# Antibody contacts on an acidic face of a FixH family protein

A surface rich in carboxylates is hard to cover, because each acid that loses its water needs a polar partner in return. This site, on a FixH family protein from Streptomycetaceae, spreads aspartates and glutamates across strands and loops, mixed with threonines, an arginine and a few nonpolar side chains. The binder is an antibody Fv, numbered sequentially along each chain. All structures and binding outcomes here are computed predictions, not measurements.

Target sequence: MQLKLPYDTGGKEPGAKGTATLTVNPATTGGNQLTLVVAAADGKPVDVPETQLSFTLPDRDLGPLPVKLTKSGTGAWSGTAQLPLAGDWVAAVVVRSSDIDQDTETKQLTIG

Starting design: VH: EVQLQQSGPELVKPGASVKISCKASGYTLSGNPFNWMKQSPEKSLEWIGEILIRSGFTTDNQKFKAKATLTVDKSSSTAYMQLKSLTSEDSAVYYCARKLLLYWGQGTSVTVSS VL: DIVLTQSPASLAVSLGQRATISCRASESVKSDVFQVLQWYQQKPGQPPKVLIYAASKLFSGVPARFSGSGSGTDFSLNIHPVEEDDIAMYFCQQSRRFPITFGGGTKLEIK

The predicted pose of the binder on its target:
Amino acid sequence: MQLKLPYDTGGKEPGAKGTATLTVNPATTGGNQLTLVVAAADGKPVDVPETQLSFTLPDRDLGPLPVKLTKSGTGAWSGTAQLPLAGDWVAAVVVRSSDIDQDTETKQLTIG
Amino acid sequence: EVQLQQSGPELVKPGASVKISCKASGYTLSGNPFNWMKQSPEKSLEWIGEILIRSGFTTDNQKFKAKATLTVDKSSSTAYMQLKSLTSEDSAVYYCARKLLLYWGQGTSVTVSS
Amino acid sequence: DIVLTQSPASLAVSLGQRATISCRASESVKSDVFQVLQWYQQKPGQPPKVLIYAASKLFSGVPARFSGSGSGTDFSLNIHPVEEDDIAMYFCQQSRRFPITFGGGTKLEIK
């Protein structure tokens, strides 16, 4: 499953505006492999100072469950998450483009 | 440059509700969340929660979850906090802030008197 | 919750001397590349004003006599030389983990 999250931190530096793409595999209950790629408006991966990822299941008041992300390449981070319940989860992605500029964007993801 | 203008002071009776506004101006179309803080007299600041401007998704301090409801109107770049079932313990100055709490509103004084 | 403990609770410093305020966190406030700790000044009837962000970086328009240092759990705010305009409350704040928390504050006076 792939989620695209347009973002804009309000900064003026490269990577302040673009799209965060989250890949969740297999997108089922239990262990999931995660890849987060941040790309500038031209579609090229861009290194930003920091990214964060969490999952919340609002219907069950569960979360936010933070994900440990490890840098895996230019503009790329990877990690794993245990998603213990089926339902409509919310993925929250933070992109920090400078010391003072960041944006948090969300997308729904159905796990079942 | 972000400027935050909060609504004016409130004098209310116990059991009432109030709704405080925080309007962002300048170049505020970024996705920086609105944060809310409480400052009681002679006490440190307490974080109430944050709300995302585009989605309205909230992350609340559990201590305030039953007391405060956060909403946002993204068309006017205005965040709201409603405080319900007011008691004297809710008398405080309430602040909004954005951009990693670097920019603060002027504060809204709420006084609950019997 | 990350508890921030400031010391001293108050201090009196002669004009032109150095004031040092300590902030200790109950757990590390470091993200991958940032110390997520800020210092504020607050005068009566005013909102807090940021002085230092990322533990040691001076915010735009803040006089260079303010400086921050430290990492992980132990942080300091230094004011040198102290001026009369510096009479205020000072406090630290972390955003490493929710809930966001603040130190209890330090009152600076001129003796």
């Amino acid at each position: 499953m792939q989620l695209k999250l347009p973002y804009d931190t309000g900064g003026k530096e490269p990577g302040a505006k673009g799209t965060a793409t989250l890949t969740v595999n297999p997108a089922t209950t239990g262990g999931n492999q995660l890849t987060l790629v941040v790309a500038a408006a031209d579609g090229k991966p861009v290194d930003v100072p920091e990214t964060q990822l969490s999952f919340t299941l609002p219907d069950r008041d569960l979360g936010p469950l933070p994900v440990k992300l490890t840098k895996s390449g230019t503009g790329a981070w990877s990690g794993t998450a245990q998603l213990p319940l089926a339902g409509d989860w919310v993925a929250a992605v933070v992109v920090r483009s400078s010391d003072i500029d960041q944006d948090t964007e969300t997308k729904q993801l159905t796990i079942g | 440059e972000v400027q935050l203008q909060q609504s004016g002071p409130e004098l209310v009776k116990p059991g009432a509700s109030v709704k405080i506004s925080c309007k962002a101006s300048g170049y505020t179309l970024s996705g920086n969340p609105f944060n809310w803080m409480k400052q009681s007299p002679e006490k440190s600041l307490e974080w109430i929660g944050e709300i995302l401007i585009r989605s309205g998704f909230t992350t609340d301090n559990q201590k305030f979850k039953a007391k405060a409801t956060l909403t946002v109107d993204k068309s006017s770049s205005t965040a709201y906090m409603q405080l319900k079932s007011l008691t004297s313990e809710d008398s405080a100055v309430y602040y909004c802030a954005r951009k990693l709490l670097l920019y603060w509103g002027q504060g809204t004084s709420v006084t609950v008197s019997s | 919750d990350i508890v921030l403990t400031q010391s001293p609770a108050s201090l009196a410093v002669s004009l032109g001397q150095r004031a040092t305020i300590s902030c200790r966190a109950s757990e590390s406030v470091k993200s991958d590349v940032f110390q997520v700790l800020q210092w504020y000044q607050q005068k009566p009837g005013q909102p807090p004003k940021v002085l230092i962000y990322a533990a040691s970086k001076l915010f735009s328009g803040v006089p260079a006599r303010f400086s921050g240092s430290g990492s992980g759990t132990d942080f300091s705010l230094n004011i040198h030389p102290v001026e009369e305009d510096d009479i205020a409350m000072y406090f630290c704040q972390q955003s490493r983990r929710f809930p966001i928390t603040f130190g209890g504050g330090t009152k600076l006076e001129i003796k």

In the starting model, CDR-H2 lies against the target strand around T104, while CDR-H3 and the light chain gather around target D99 and I100. CDR-L1 reaches target E50. Each trial mutates the current lead and is compared with it.

## The I100 loop and neighbouring R96

Trial 1. With heavy-chain L102Y + light-chain Y53H in place, the binder is predicted to underperform the starting design. The new tyrosine in CDR-H3 touches target I100, as the leucine does. In the light-chain framework, Y53 rests against both target D99 and I100, whereas the smaller histidine reaches only D99. Either change could be responsible, and neither is kept.

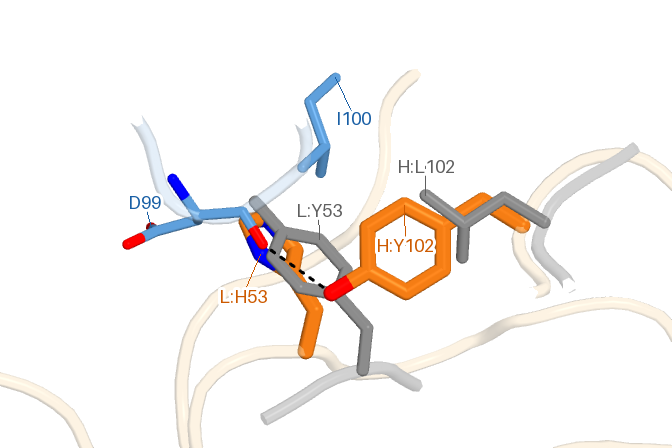
Heavy-chain L102Y and light-chain Y53H beside target D99 and I100, with old side chains in gray, new ones in orange and target residues in blue. Here and below, any dashes link polar atoms that lie close in one sampled model; the description keeps to bonds found in a majority of the models.

Trial 2. According to the prediction, light-chain V36N makes the binder far better at holding the target. The valine in CDR-L1 has no lasting contact, but asparagine hydrogen-bonds to target R96, and nearby light-chain F34 gains contact with target S98. An amide oxygen is a good acceptor for arginine, so the gain probably comes from giving R96 a polar partner. This design becomes the current lead.

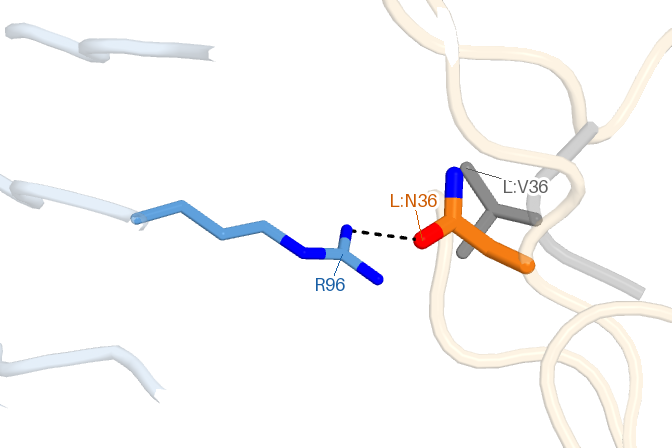
Light-chain V36N with target R96.

## The strand face and the edges of the site

Trial 3. Carrying heavy-chain G31N + light-chain S31F, the modelled complex appears far less stable than the current lead. In CDR-H1, asparagine replaces a glancing glycine contact with a hydrogen bond to target D103. In CDR-L1, phenylalanine lies against target E50 but cannot supply the serine's hydrogen bond. Light-chain D32 also loses contact with E50, and light-chain F34 with target S98. A bulky ring beside a carboxylate is a plausible cause, though the two mutations are not separated.

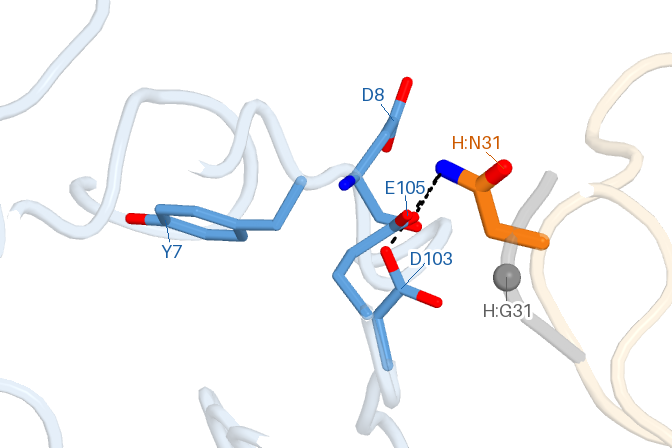
Heavy-chain G31N among target Y7, D8, D103 and E105.

Trial 4. If heavy-chain S55K + L102M and light-chain K57R are applied, predicted binding stays about flat. In CDR-H2, lysine hydrogen-bonds to the backbone of target T106, a residue the serine already engages, but brings a positive charge close to target K107. Methionine gives up the leucine's contact with target I100, and arginine in CDR-L2 preserves the salt bridge to target D99. The changes may each be minor or may offset one another, and the lead stands.

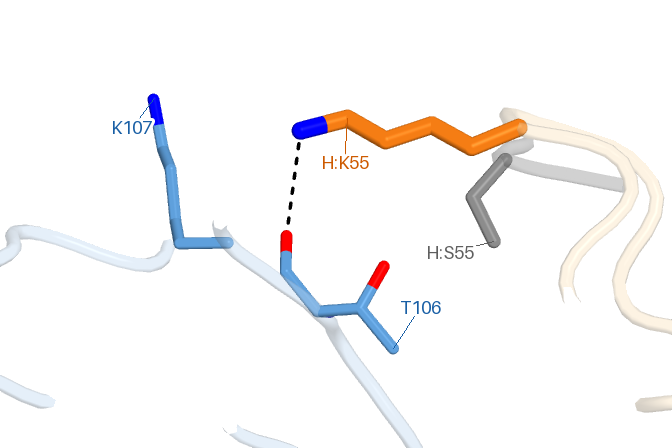
Heavy-chain S55K near target T106 and K107.

Trial 5. The computed verdict on heavy-chain Y27K + light-chain Y53F is essentially unchanged binding. The CDR-H1 tyrosine only grazes target G10, and the lysine makes no regular contact. Phenylalanine covers target D99 and I100 just as light-chain Y53 does, which suggests that the hydroxyl is dispensable. Neither mutation is carried forward.

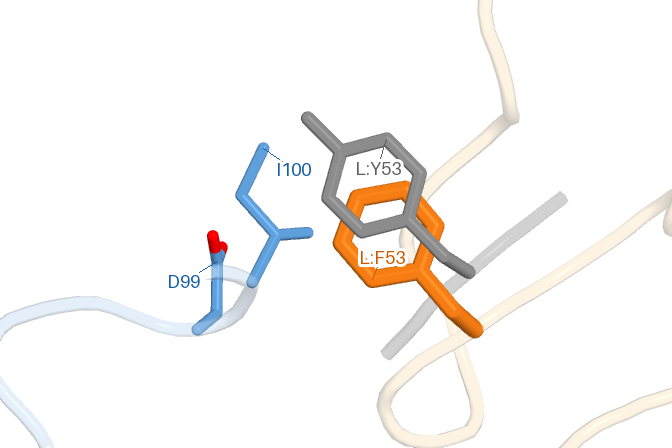
Light-chain Y53F against target D99 and I100.

Trial 6. With heavy-chain F57I + L100V and light-chain S31H in place, the binder falls far behind the current lead in the prediction. F57 in CDR-H2 spans target T56, V90 and T106, while isoleucine reaches only T106. Valine in CDR-H3 keeps target I100 but loses Q102. Histidine retains the hydrogen bond to target E50, yet light-chain D32 and F34 both lose contact with that glutamate. Reduced nonpolar coverage and crowding in CDR-L1 may both contribute.

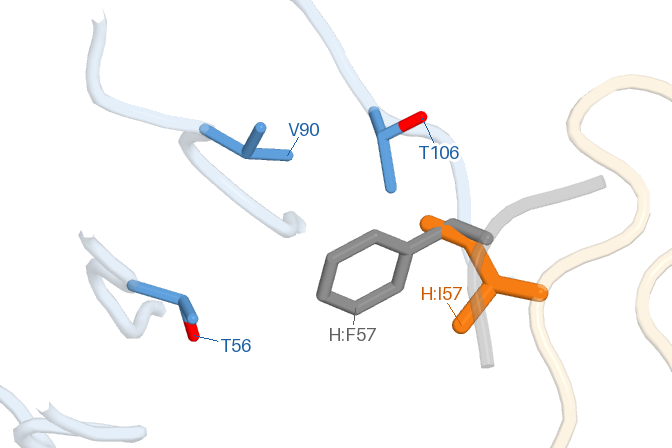
Heavy-chain F57I over target T56, V90 and T106.

Trial 7. Heavy-chain S30T, the prediction says, makes the binder no better or worse at holding the target. Neither serine nor threonine at this CDR-H1 position makes a persistent contact, so the extra methyl group seems to have little to act on. The lead is unchanged.

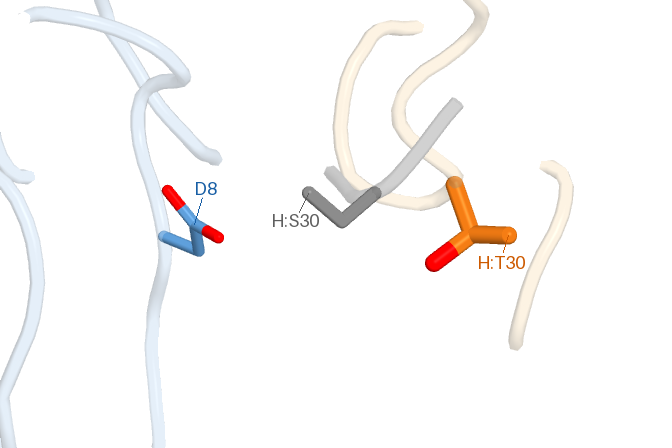
Heavy-chain S30T near target D8.

## CDR-L1 and CDR-H3

Trial 8. Carrying light-chain S31R + D32R + F34V, the predicted complex appears far less stable than the current lead. The charges look attractive: R31 forms a salt bridge with target E50, and R32 replaces an acid close to E50 while hydrogen-bonding to the backbone of target P49. However, F34 nestles among target P49, E50, R96, S98 and D99, and valine only brushes R96. The hydrogen bond from light-chain N36 to R96 also disappears. These losses apparently outweigh both the better charge pairing and new CDR-H1 hydrogen bonds to the backbone of target D8 and T9.

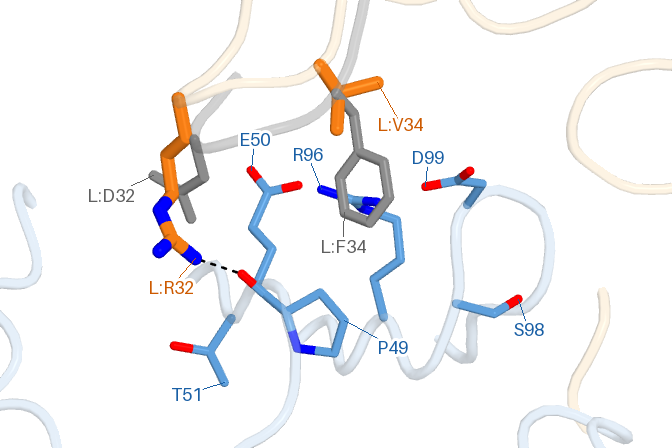
Light-chain D32R and F34V with target P49, E50, R96, S98 and D99.

Trial 9. If heavy-chain L102Y is applied alone, binding is expected to go down. Tyrosine still touches target I100, and light-chain D32 gains a backbone hydrogen bond with target E50, so the contacts do not explain the decline. The ring may fit less well than the flexible leucine or methionine. This mutation could account for the loss in trial 1, and it is again set aside.

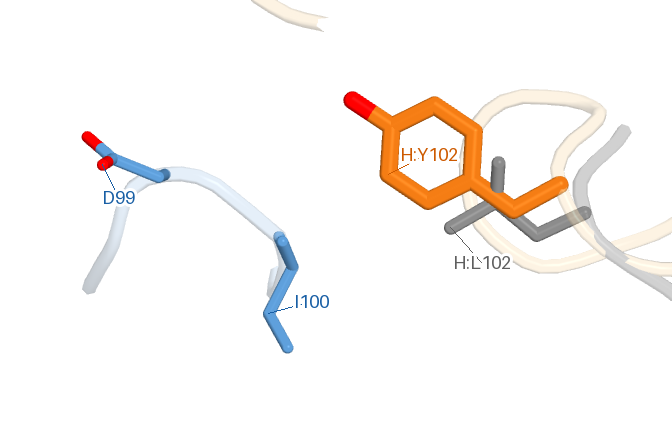
Heavy-chain L102Y beside target D99 and I100.

Trial 10. The modelled verdict on heavy-chain L100E + light-chain N36Y + Y53H is roughly unchanged binding. Glutamate forms a salt bridge with target R96 and keeps the leucine's contact with I100, though not with Q102. Tyrosine preserves the asparagine's hydrogen bond to R96, leans on that arginine and adds a bond to target E50, while light-chain D32 loses contact with E50. Histidine hydrogen-bonds to target D99 and touches I100. The added polar pairs may only repay the cost of shedding water, and the lead stands.

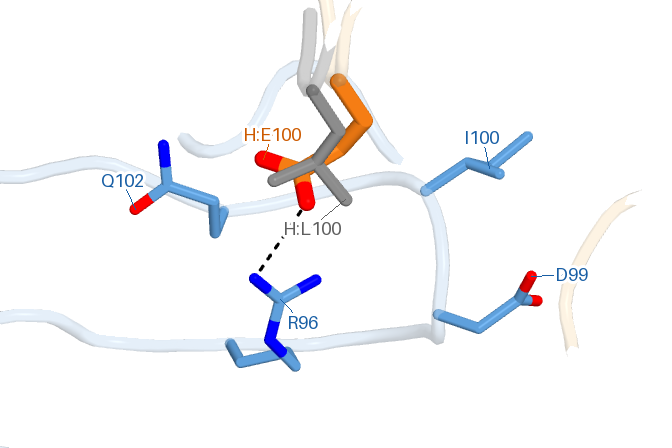
Heavy-chain L100E among target R96, D99, I100 and Q102.

Trial 11. With heavy-chain L100W in place, the binder is predicted to match the current lead. Tryptophan keeps contact with target Q102 and exchanges I100 for R96, while light-chain F59 picks up I100. This CDR-H3 position seems to have room for a large ring without profiting from it, so leucine stays.

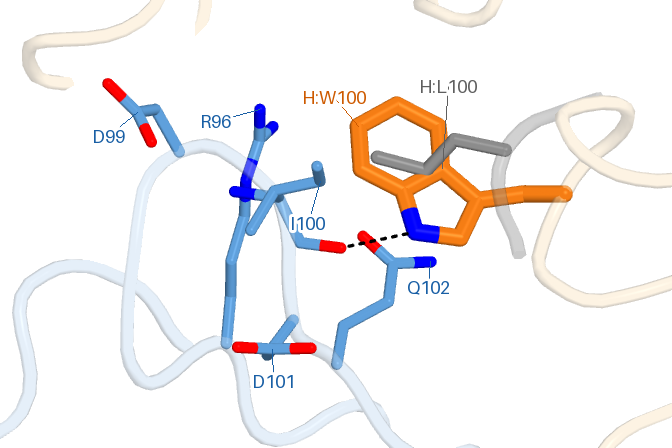
Heavy-chain L100W with target R96, I100 and Q102.

## The E50 edge and the surrounding antibody loops

Trial 12. According to the prediction, heavy-chain S30T + I53L and light-chain D32T make the binder better at holding the target. Neither heavy-chain position has a regular contact before or after. Light-chain D32 presses a negative charge against target E50, whereas threonine stays in contact and offers a hydrogen bond. Replacing repulsion with a hydroxyl is the likeliest explanation. S30T alone is neutral in trial 7, but an indirect effect of I53L in CDR-H2 remains possible. All three mutations enter the current lead.

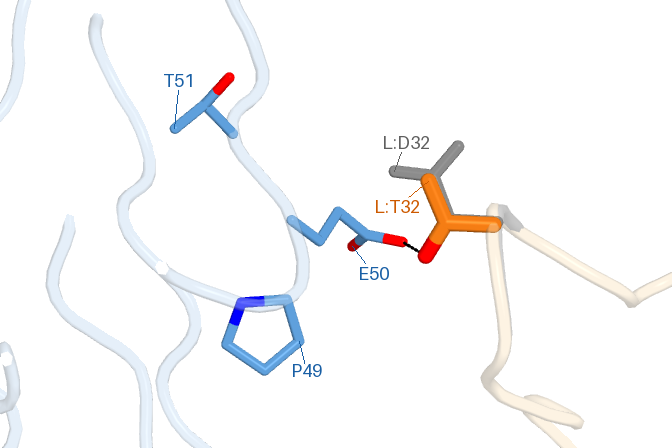
Light-chain D32T beside target P49, E50 and T51.

Trial 13. Carrying light-chain I100Y, the modelled complex appears about as stable as the current lead. This CDR-L3 position makes no sustained contact with either side chain, which fits the flat result. The mutation is not adopted in this trial.

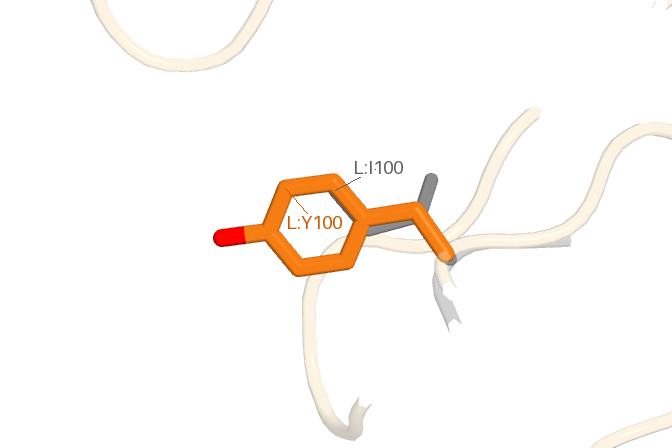
Light-chain I100Y, with no target residue close enough to be drawn.

Trial 14. If heavy-chain G31I + light-chain I100Y are applied, predicted binding goes up. Neither new side chain holds a steady contact, and the glycine's backbone hydrogen bond to target T104 is lost. Instead, heavy-chain N32 bonds to the T104 backbone, heavy-chain R54 gains a salt bridge to target D103, and light-chain K57 settles against target D99. Some close packing is given up, between heavy-chain L29, R54 and L100 and target G10, E105 and I100, respectively.

Since I100Y alone changes little on the same lead, G31I is the likely driver, possibly by reshaping CDR-H1. Both mutations pass into the current lead.

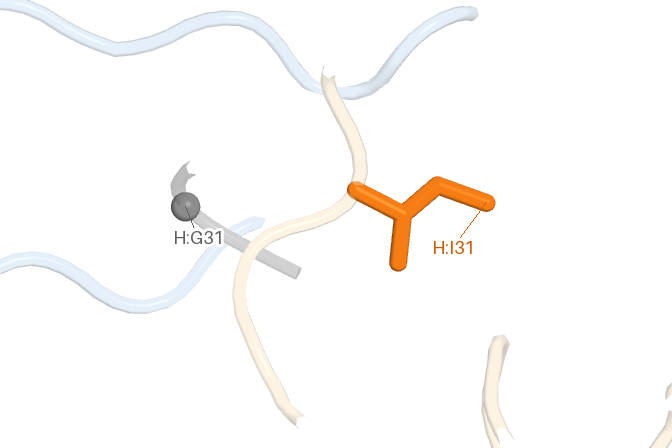
Heavy-chain G31I, with the old binder laid onto the new pose and no target residue close enough to be drawn.

Trial 15. The computed verdict on heavy-chain L52P + R54K is greatly reduced binding. Proline loses the leucine's contact with target T104. Arginine bridges both target D103 and E105, while lysine, with its more compact charged group, pairs only with E105. Heavy-chain N32 also loses the T104 backbone, heavy-chain F57 leaves target T56, and light-chain T32 fits less closely against target E50. New contacts from heavy-chain I31 to target D8 and heavy-chain L100 to target I100 do not compensate. Proline may distort CDR-H2, but the mutations are not tested apart, and both are dropped.

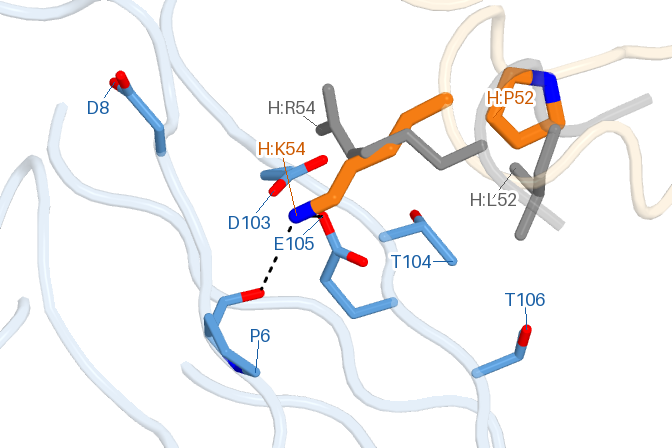
Heavy-chain L52P and R54K along target D103, T104, E105 and T106.

## The whole interface

The best design comes from trial 14. It carries heavy-chain S30T + G31I + I53L and light-chain D32T + V36N + I100Y. It is predicted to bind far better than the starting design, with a confidently modelled interface.

Final design: VH: EVQLQQSGPELVKPGASVKISCKASGYTLTINPFNWMKQSPEKSLEWIGEILLRSGFTTDNQKFKAKATLTVDKSSSTAYMQLKSLTSEDSAVYYCARKLLLYWGQGTSVTVSS VL: DIVLTQSPASLAVSLGQRATISCRASESVKSTVFQNLQWYQQKPGQPPKVLIYAASKLFSGVPARFSGSGSGTDFSLNIHPVEEDDIAMYFCQQSRRFPYTFGGGTKLEIK

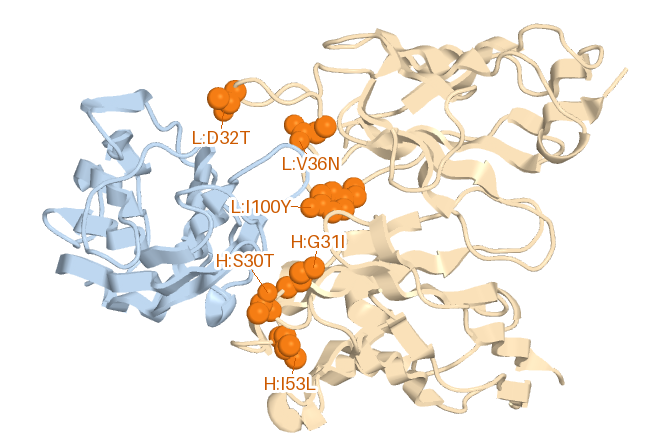
The final complex, with the target in pale blue, the binder in pale orange and side chains that differ from the start as orange spheres.

The predictions most clearly favor a hydrogen-bonding partner for target R96, supplied by light-chain N36. Beside target E50 they favor small, neutral hydroxyl side chains at light-chain 31 and 32, with the ring of F34 next to them. Around target D99, I100 and D101, the preferred design uses an aromatic at light-chain 53, positive charges at light-chain 57 and heavy-chain 99, and an aliphatic side chain at heavy-chain 102.

On the strand face, the models favor keeping heavy-chain L52 against target T104, R54 between D103 and E105, and F57 across T56, V90 and T106. Isoleucine at heavy-chain 31 appears to help indirectly, with heavy-chain N32 holding the T104 backbone.

The predictions disfavor tyrosine at heavy-chain 102 and probably an acid beside target E50. Bulky residues at light-chain 31, smaller replacements for heavy-chain F57 or light-chain F34, and proline at heavy-chain 52 also look unfavorable, although each is seen only alongside other mutations.